User: The target is the flagellar protein FliT from an unclassified Clostridium, and the design is a 72-residue minibinder.

Target: MNNELFDKYKLVNLEIIDSIKNDNEDISLFEKREKLIGELFNLNWSKEQKRMMYNNMGLVDLDKEIERLLKEKMIRIKEKINKIAKNKAANKSYNSVNRRSNFFSANV

Starting design: DDEDEDEEEEDEDEEEIKELAPWLVILLFLLKQLKRIFVDFGDDDEKRVEDIEEQIKEVEKLLKELEKEPED

Modelled complex:
């Protein structure tokens, strides 16, 4: 019975990994994980017993994968923020009302 | 002739910000969950917890940058 909670945590982690990979903002999954984490902490087990089950279920690898995905997502967000700043600067230099020749089109 | 494309720039920036802010909030939420998990269940991984704490600070910084009201 008690390992059922770790089974639920494993399943939620698999769903979250898929959700992040597909850019699916399913907040209910993240809240479900929060509840399961609270229940795991409330188990009347020693820290060592909880750690042994966590490792035996392969959950460390799933949580490491979630960490990796979050890092990748943050890099993408930083790139988007930087692109917004660059687009503001680039748009101010737009002035090609005068169509000269294609010689200068690469620079206008 | 005046320039009319400047109005579209602000609309595009606002739309992009609307997409980024929810993900930053989600990132912050999940990173804090991971920190609690690794602190209690992975007690030998001090470097991983420090890395997660750095990521949390970075997300908080990005959220503050997005919440900053533009004065231009």
């Amino acid at each position: 019975m008690n390992n059922e909670l770790f089974d639920k945590y494993k399943l939620v982690n698999l769903e979250i990994i898929d959700s992040i990979k597909n850019d699916n903002e399913d907040i209910s999954l993240f809240e479900k994980r929060e509840k399961l984490i609270g229940e795991l902490f409330n188990l009347n087990w020693s820290k060592e017993q909880k750690r042994m089950m966590y490792n035996n279920m392969g959950l460390v690898d799933l949580d490491k994968e979630i960490e990796r995905l979050l890092k990748e997502k943050m890099i993408r967000i930083k790139e988007k923020i930087n692109k917004i700043a660059k687009n503001k600067a680039a748009n101010k230099s737009y002035n090609s009302v005068n169509r000269r020749s294609n010689f200068f089109s690469a620079n206008v | 002739d005046d320039e009319d494309e400047d109005e579209e720039e602000e609309d595009e920036d606002e739309e992009e910000i609307k997409e980024l802010a929810p993900w930053l909030v989600i990132l912050l939420f999940l990173l804090k969950q991971l920190k609690r998990i690794f602190v209690d269940f992975g007690d030998d991984d001090e470097k991983r917890v420090e890395d997660i704490e750095e990521q949390i600070k970075e997300v908080e910084k990005l959220l503050k940058e997005l919440e900053k009201e533009p004065e231009d």

How does it sit?

Reply: The binder's first helix lays Leu20, Trp23, Leu27, Leu30 and Leu34 along a largely hydrophobic target surface that includes Phe30, Ile66, Leu70 and Ile77. Farther along, binder Phe41 meets target Leu40, Phe41, Lys50 and Tyr54. The second helix covers target Met74 and forms salt bridges nearby. All structures and outcomes here are computed predictions, not laboratory measurements.

User: What does the binder mutation F41G do?

Reply: It ranks far worse than the start. Glycine gives up the ring's contacts with target Leu40, Lys50 and Tyr54 and only grazes target Phe41. As the sole mutation, it suggests this patch needs hydrophobic bulk.

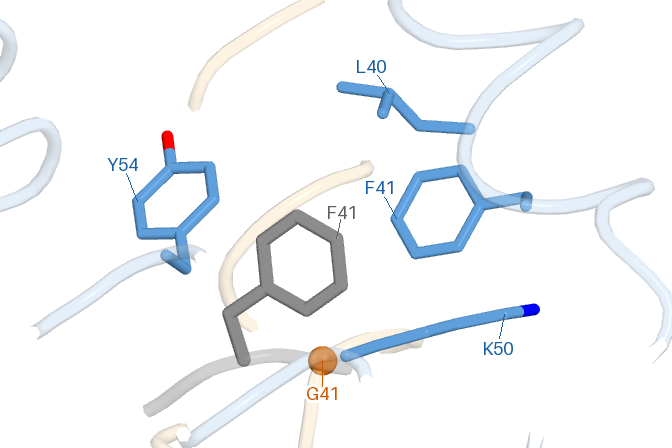
F41G beside target Leu40, Phe41, Lys50 and Tyr54, with the old side chain gray, the new one orange and the target blue. The close-ups each come from a single predicted structure, whose polar contacts are dashed; the text counts only contacts that most of the models share.

User: And W23E, L27I, F38Y and D51E together?

Reply: Predicted binding is about unchanged, so the starting design stays. Glu23 loses tryptophan's hold around target Glu25, while Ile27 and Glu51 keep their predecessors' partners. Tyr38 adds hydrogen bonds to target Glu67 and the Asp63 backbone, possibly offsetting the loss.

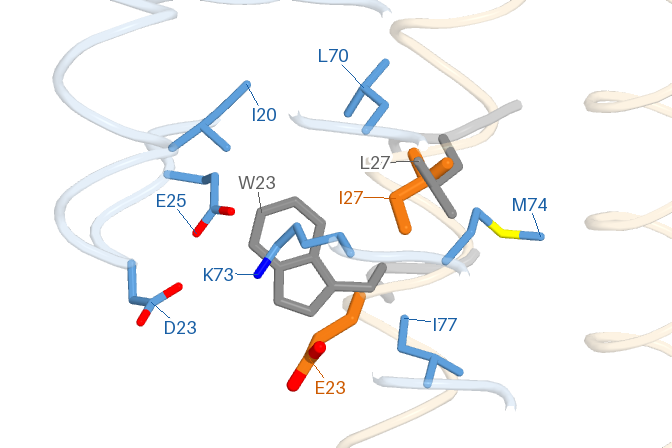
W23E and L27I near target Glu25, Leu70, Lys73 and Met74.

User: What about R36Q, F38R and D72P?

Reply: This variant scores far below the start. Gln36 loses the salt bridge to target Glu34. Arg38 gains one with target Glu67 but gives up the ring's contacts with Asp63 and Lys64. Position 72 stays uninvolved, so the other two are likelier causes.

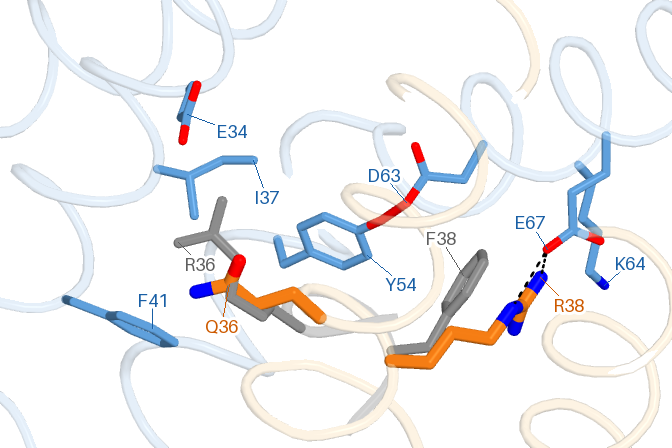
F38R and R36Q with target Glu34, Asp63, Lys64 and Glu67.

User: How do D13A, E19D, L34Q and R36V fare?

Reply: Computed binding goes down. Gln34 hydrogen-bonds to target Arg33 and Glu67 but leaves Asp63 and Ile66, and Val36 cannot bridge to target Glu34. Positions 13 and 19 keep similar contacts.

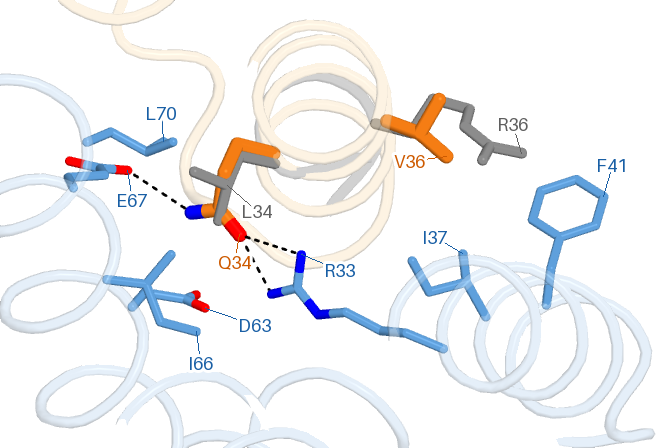
L34Q and R36V near target Arg33, Ile66 and Glu67.

User: Suppose we take D13Y, L27F and Q55W.

Reply: The variant ranks level with the start and is not kept. Tyr13 hydrogen-bonds to target Asn87, Phe27 reaches target Ile77, and Trp55 spreads onto target Lys71 and Ile75. The larger rings fit, but extra contact brings no net gain.

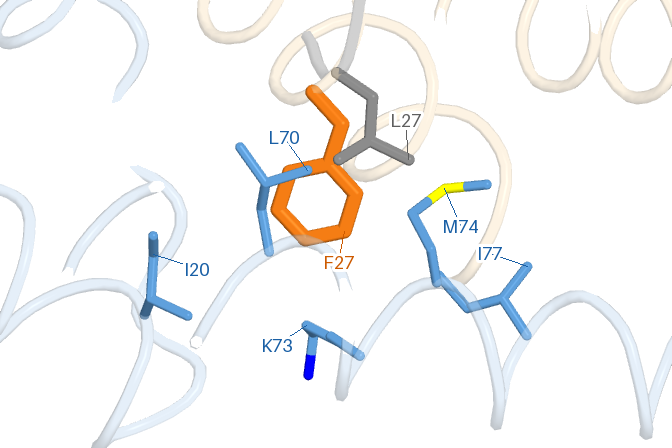
L27F among target Leu70, Lys73, Met74 and Ile77.

User: What happens with L34Y, F41I and D43Y?

Reply: Predicted binding is weaker, and the pose shifts. Tyr34 loses target Ile66 and Glu67, and Ile41 loses target Leu40 and Phe41. Tyr43 finds target Arg51 and Asn55, apparently too little compensation.

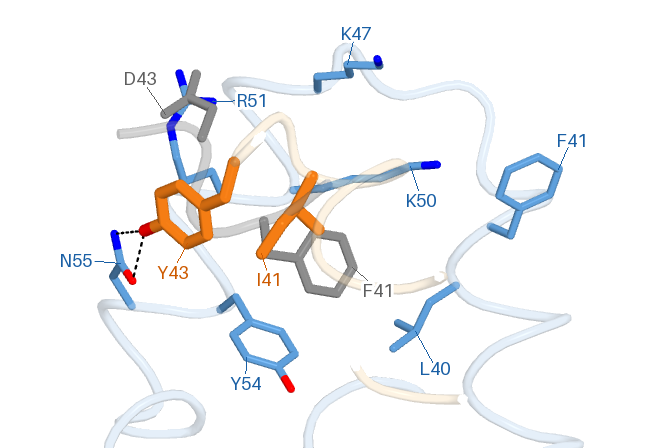
F41I and D43Y near target Phe41, Arg51, Tyr54 and Asn55.

User: And I26Y, L27I, F38Y and G42L?

Reply: This variant ranks better and becomes the best design so far. Tyr26 hydrogen-bonds to target Ser19 and lies against Glu25, Asp26 and Ile27, a partly polar edge that suits a ring bearing a hydroxyl. Tyr38 hydrogen-bonds to target Glu67, binder Ile27 keeps leucine's partners, and Leu42 just brushes target Arg51. Tyr26 is a plausible contributor, though not isolated.

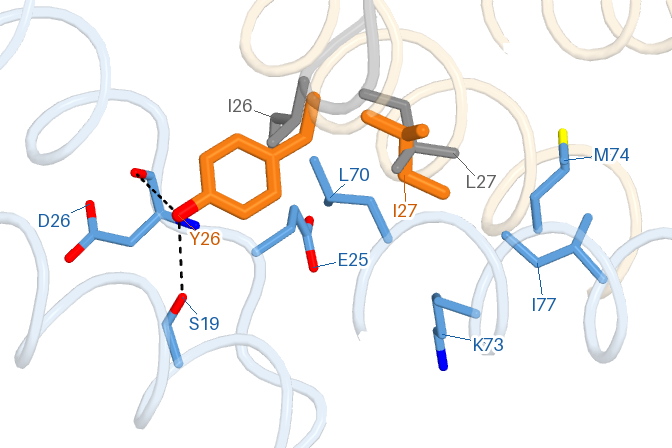
I26Y and L27I with target Ser19, Glu25, Asp26 and Leu70.

User: Building on that, what of D6A, F41G, D51E and V59T?

Reply: They score below the best design so far. Gly41 again vacates the patch around target Phe41 and Tyr54, probably the main cost, and Thr59 nearly loses target Met74. Positions 6 and 51 show no change in contacts.

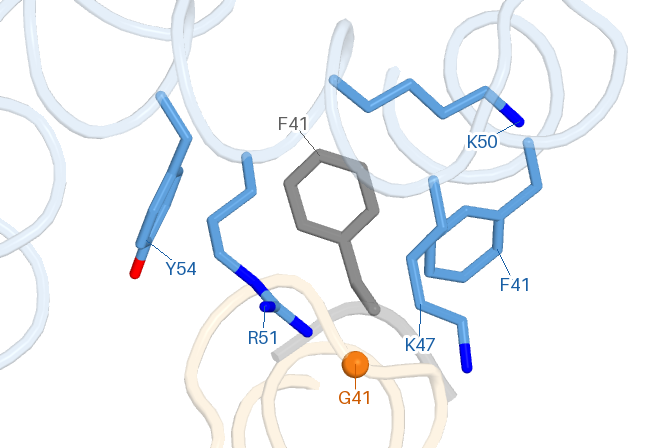
F41G beside target Phe41, Lys50, Arg51 and Tyr54.

User: What does E69L do alone?

Reply: Predicted binding is improved, and the mutation is carried forward. Glu69 has no stable partner, whereas leucine rests on target Ile84 and Ala85. Covering these nonpolar side chains likely extends the interface along the second helix.

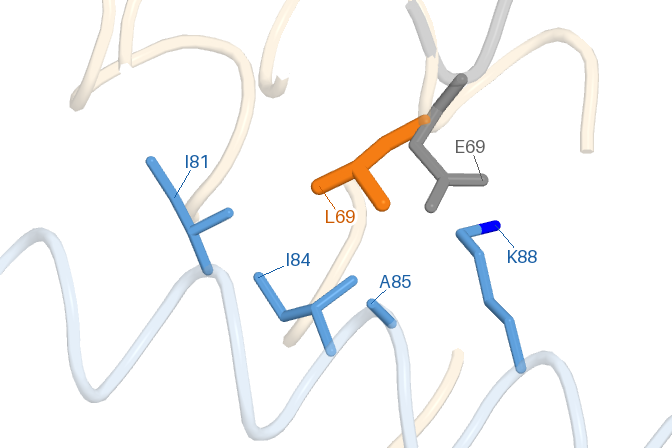
E69L near target Ile84 and Ala85, with the old binder laid onto the new pose.

User: How about W23E, Y26S, L31A and D51E?

Reply: The variant ranks worse. Glu23 retains only target Lys73 and Ile77, Ser26 loses the hydrogen bond to target Ser19, and Ala31 scarcely reaches target Leu70. Glu51 still sits near the like-charged target Glu67. Shrinking several interface side chains together probably leaves gaps.

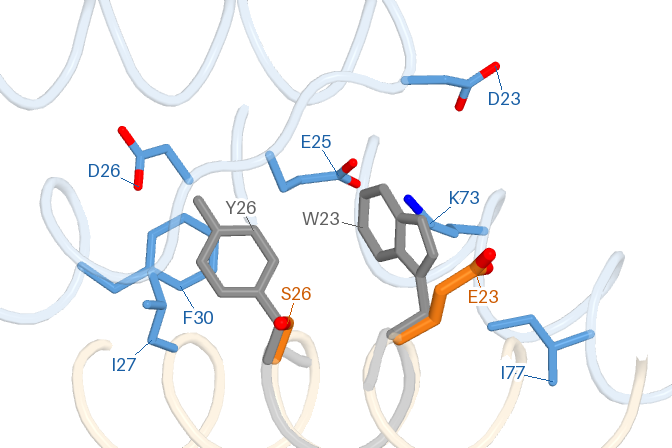
W23E and Y26S near target Glu25, Phe30, Lys73 and Ile77.

User: And L20I, Q33K, E58W and L69V?

Reply: Computed binding drops. Lys33 trades glutamine's hydrogen bonds to target Arg33, Glu34 and the Phe30 backbone for a salt bridge with Glu34. Trp58 forfeits the bridge to target Lys78, and Val69 falls short of target Ala85. Ile20 adds target Ile81, making it a less likely cause.

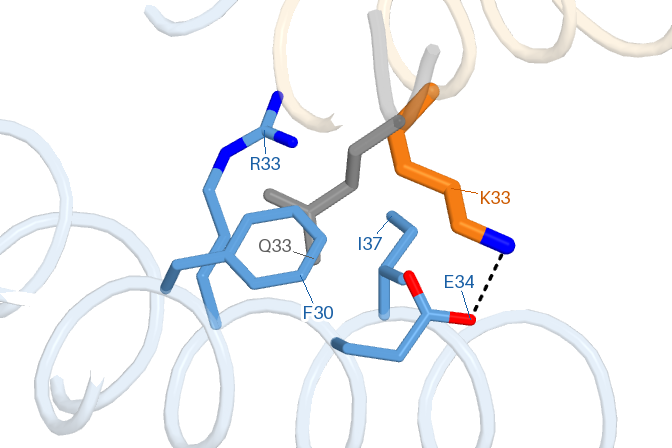
Q33K with target Phe30, Arg33, Glu34 and Ile37.

User: What comes of I17L, L30F and V59I?

Reply: Predicted binding is reduced. Leu17 and Ile59 keep the same partners, while Phe30 leaves target Ile16 for Arg33, Ile66 and Glu67. Binder Tyr26 loses target Ser19, and binder Leu31 loses target Leu70, so the ring may be displacing its neighbors.

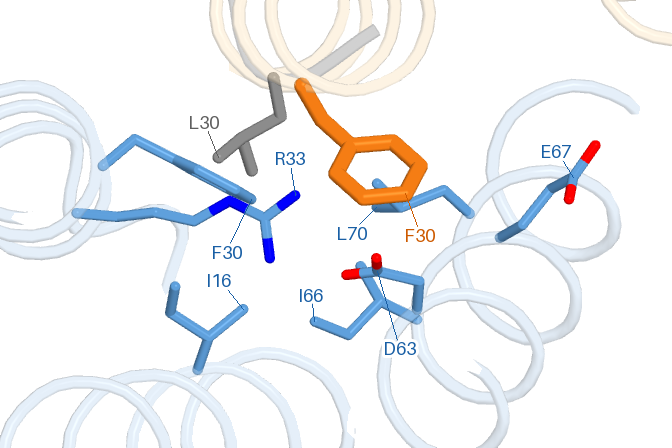
L30F among target Ile16, Phe30, Ile66 and Leu70.

User: What about Y26K, Y38L, L42H and R48E?

Reply: That variant scores below the best design so far. Lys26 loses target Ser19, Leu38 has no lasting contact, and Glu48 puts negative charge near target Glu67. His42 gains a hydrogen bond to target Asp63, which seemingly cannot make up the difference.

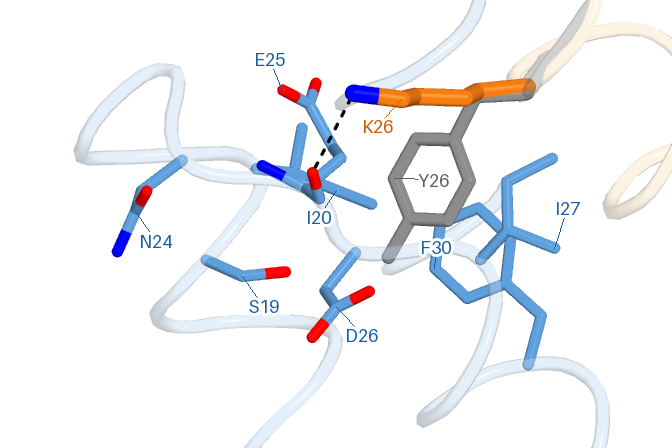
Y26K near target Ser19, Glu25, Ile27 and Phe30.

User: And W23E with D40L and F41A?

Reply: Computed binding goes down. Ala41 leaves target Phe41 and Tyr54, much as glycine does, and Leu40 loses a backbone hydrogen bond to target Lys47. Glu23 sits near target Asp23 and Glu25, where it may be repelled.

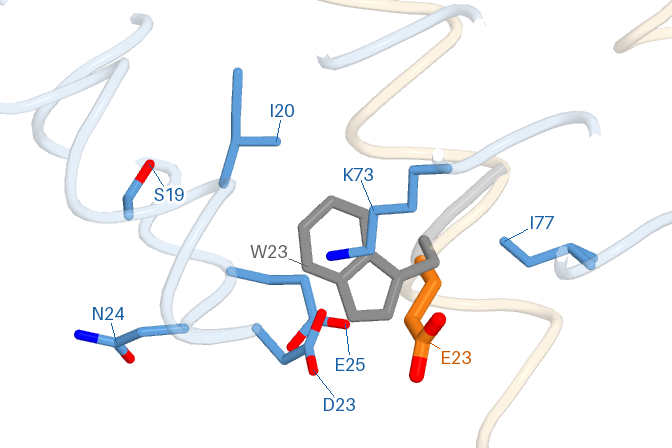
W23E beside target Asp23, Glu25 and Lys73.

User: How do D6N, L34M, Y38D and L66A compare?

Reply: They rank worse. Asp38 replaces a hydrogen bond with likely repulsion from target Asp63 and Glu67. Met34 loses target Asp63, Ala66 hardly reaches target Ile81, and Asn6 stays out of the interface.

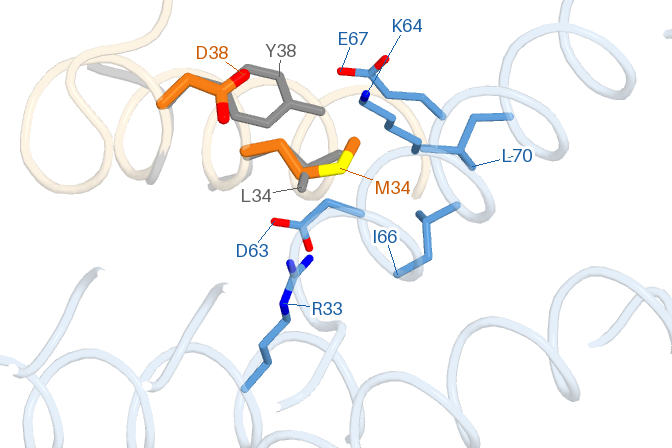
L34M and Y38D near target Asp63, Ile66 and Glu67.

User: What of P22S, W23E and F41L?

Reply: Predicted binding is about the same, and the variant is not kept. Ser22 and Glu23 both let go of target Glu25, so tryptophan's broad contact appears dispensable here. Leu41 still meets target Phe41, Lys50 and Tyr54, suggesting that this position needs no aromatic ring.

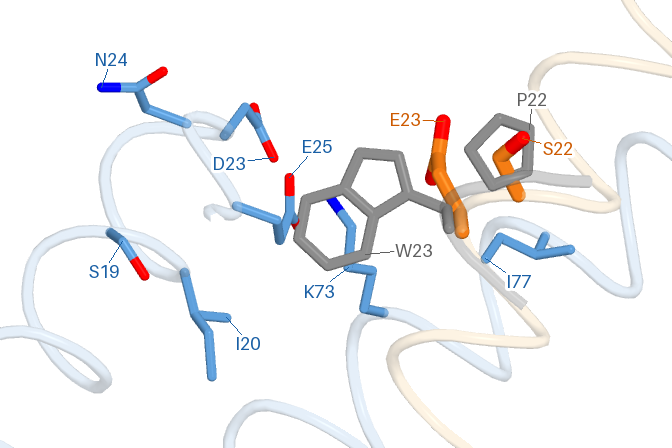
W23E and P22S near target Glu25, Lys73 and Ile77.

User: And E54D, Q55M and D72M?

Reply: This variant scores above the best design so far and replaces it. Met55 lies along target Glu67, Lys71 and Met74, where glutamine meets only Lys71. Met72 swaps a salt bridge with target Lys92 for contact with Lys88 and Ala89, while Asp54 has no partner. Flexible nonpolar chains plausibly suit both surfaces, though neither mutation is isolated.

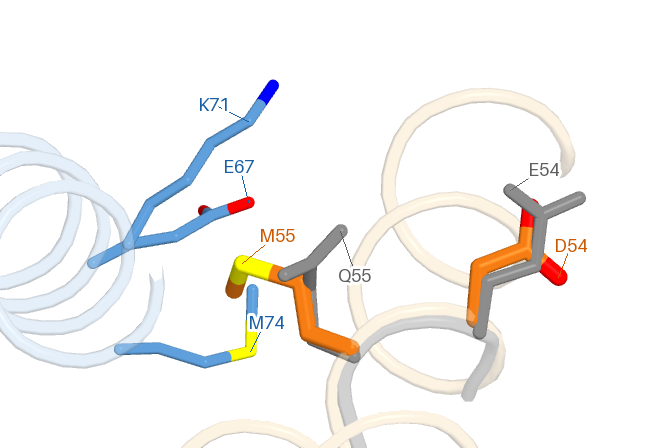
Q55M and E54D with target Glu67, Lys71 and Met74.

User: What happens with P22Q, I37A, I52Q and M55W?

Reply: Predicted binding is weaker. Ala37 loses target Ile37, Gln22 slips away from target Glu25, and Trp55 loses target Glu67. Position 52 stays marginal. Tryptophan at 55 is tolerated in an earlier variant, so it may not be the cause.

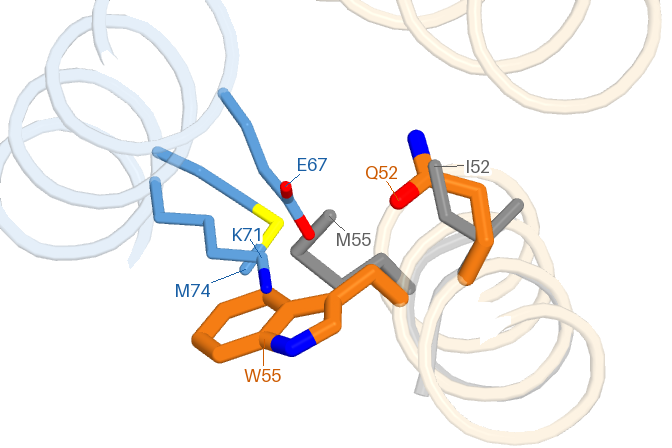
M55W and I52Q near target Glu67, Lys71 and Met74.

User: Which design is best overall, and what does this target want?

Reply: The best carries I26Y, L27I, F38Y, G42L, E54D, Q55M, E69L and D72M. It ranks far better than the start, with a confidently predicted interface.

Final design: DDEDEDEEEEDEDEEEIKELAPWLVYILFLLKQLKRIYVDFLDDDEKRVEDIEDMIKEVEKLLKELEKLPEM

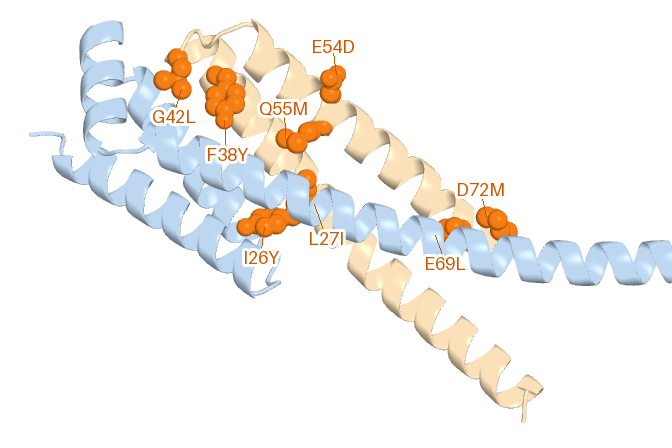
The final complex, with the target pale blue, the binder pale orange and the side chains that differ from the start as orange spheres.

The predictions favor a long hydrophobic face. The clearest evidence is for a large nonpolar residue at binder position 41, phenylalanine or leucine, against target Phe41 and Tyr54, and for leucine at 69 against target Ile84 and Ala85.

Grouped mutations give more tentative support to binder Leu30, Leu31, Leu34 and Ile37 in the core, and methionines at 55 and 72. Position 27 accepts leucine, isoleucine or phenylalanine, and Trp23 can be replaced in some settings. On the polar edges, the favored pairs are binder Tyr26 with target Ser19, Tyr38 with Glu67, Gln33 and Arg36 with Glu34, and Glu58 with Lys78.

The predictions argue against glycine or alanine at 41, shrinking core side chains, phenylalanine at 30, a charge at 38, and new acidic residues facing target Asp63 and Glu67.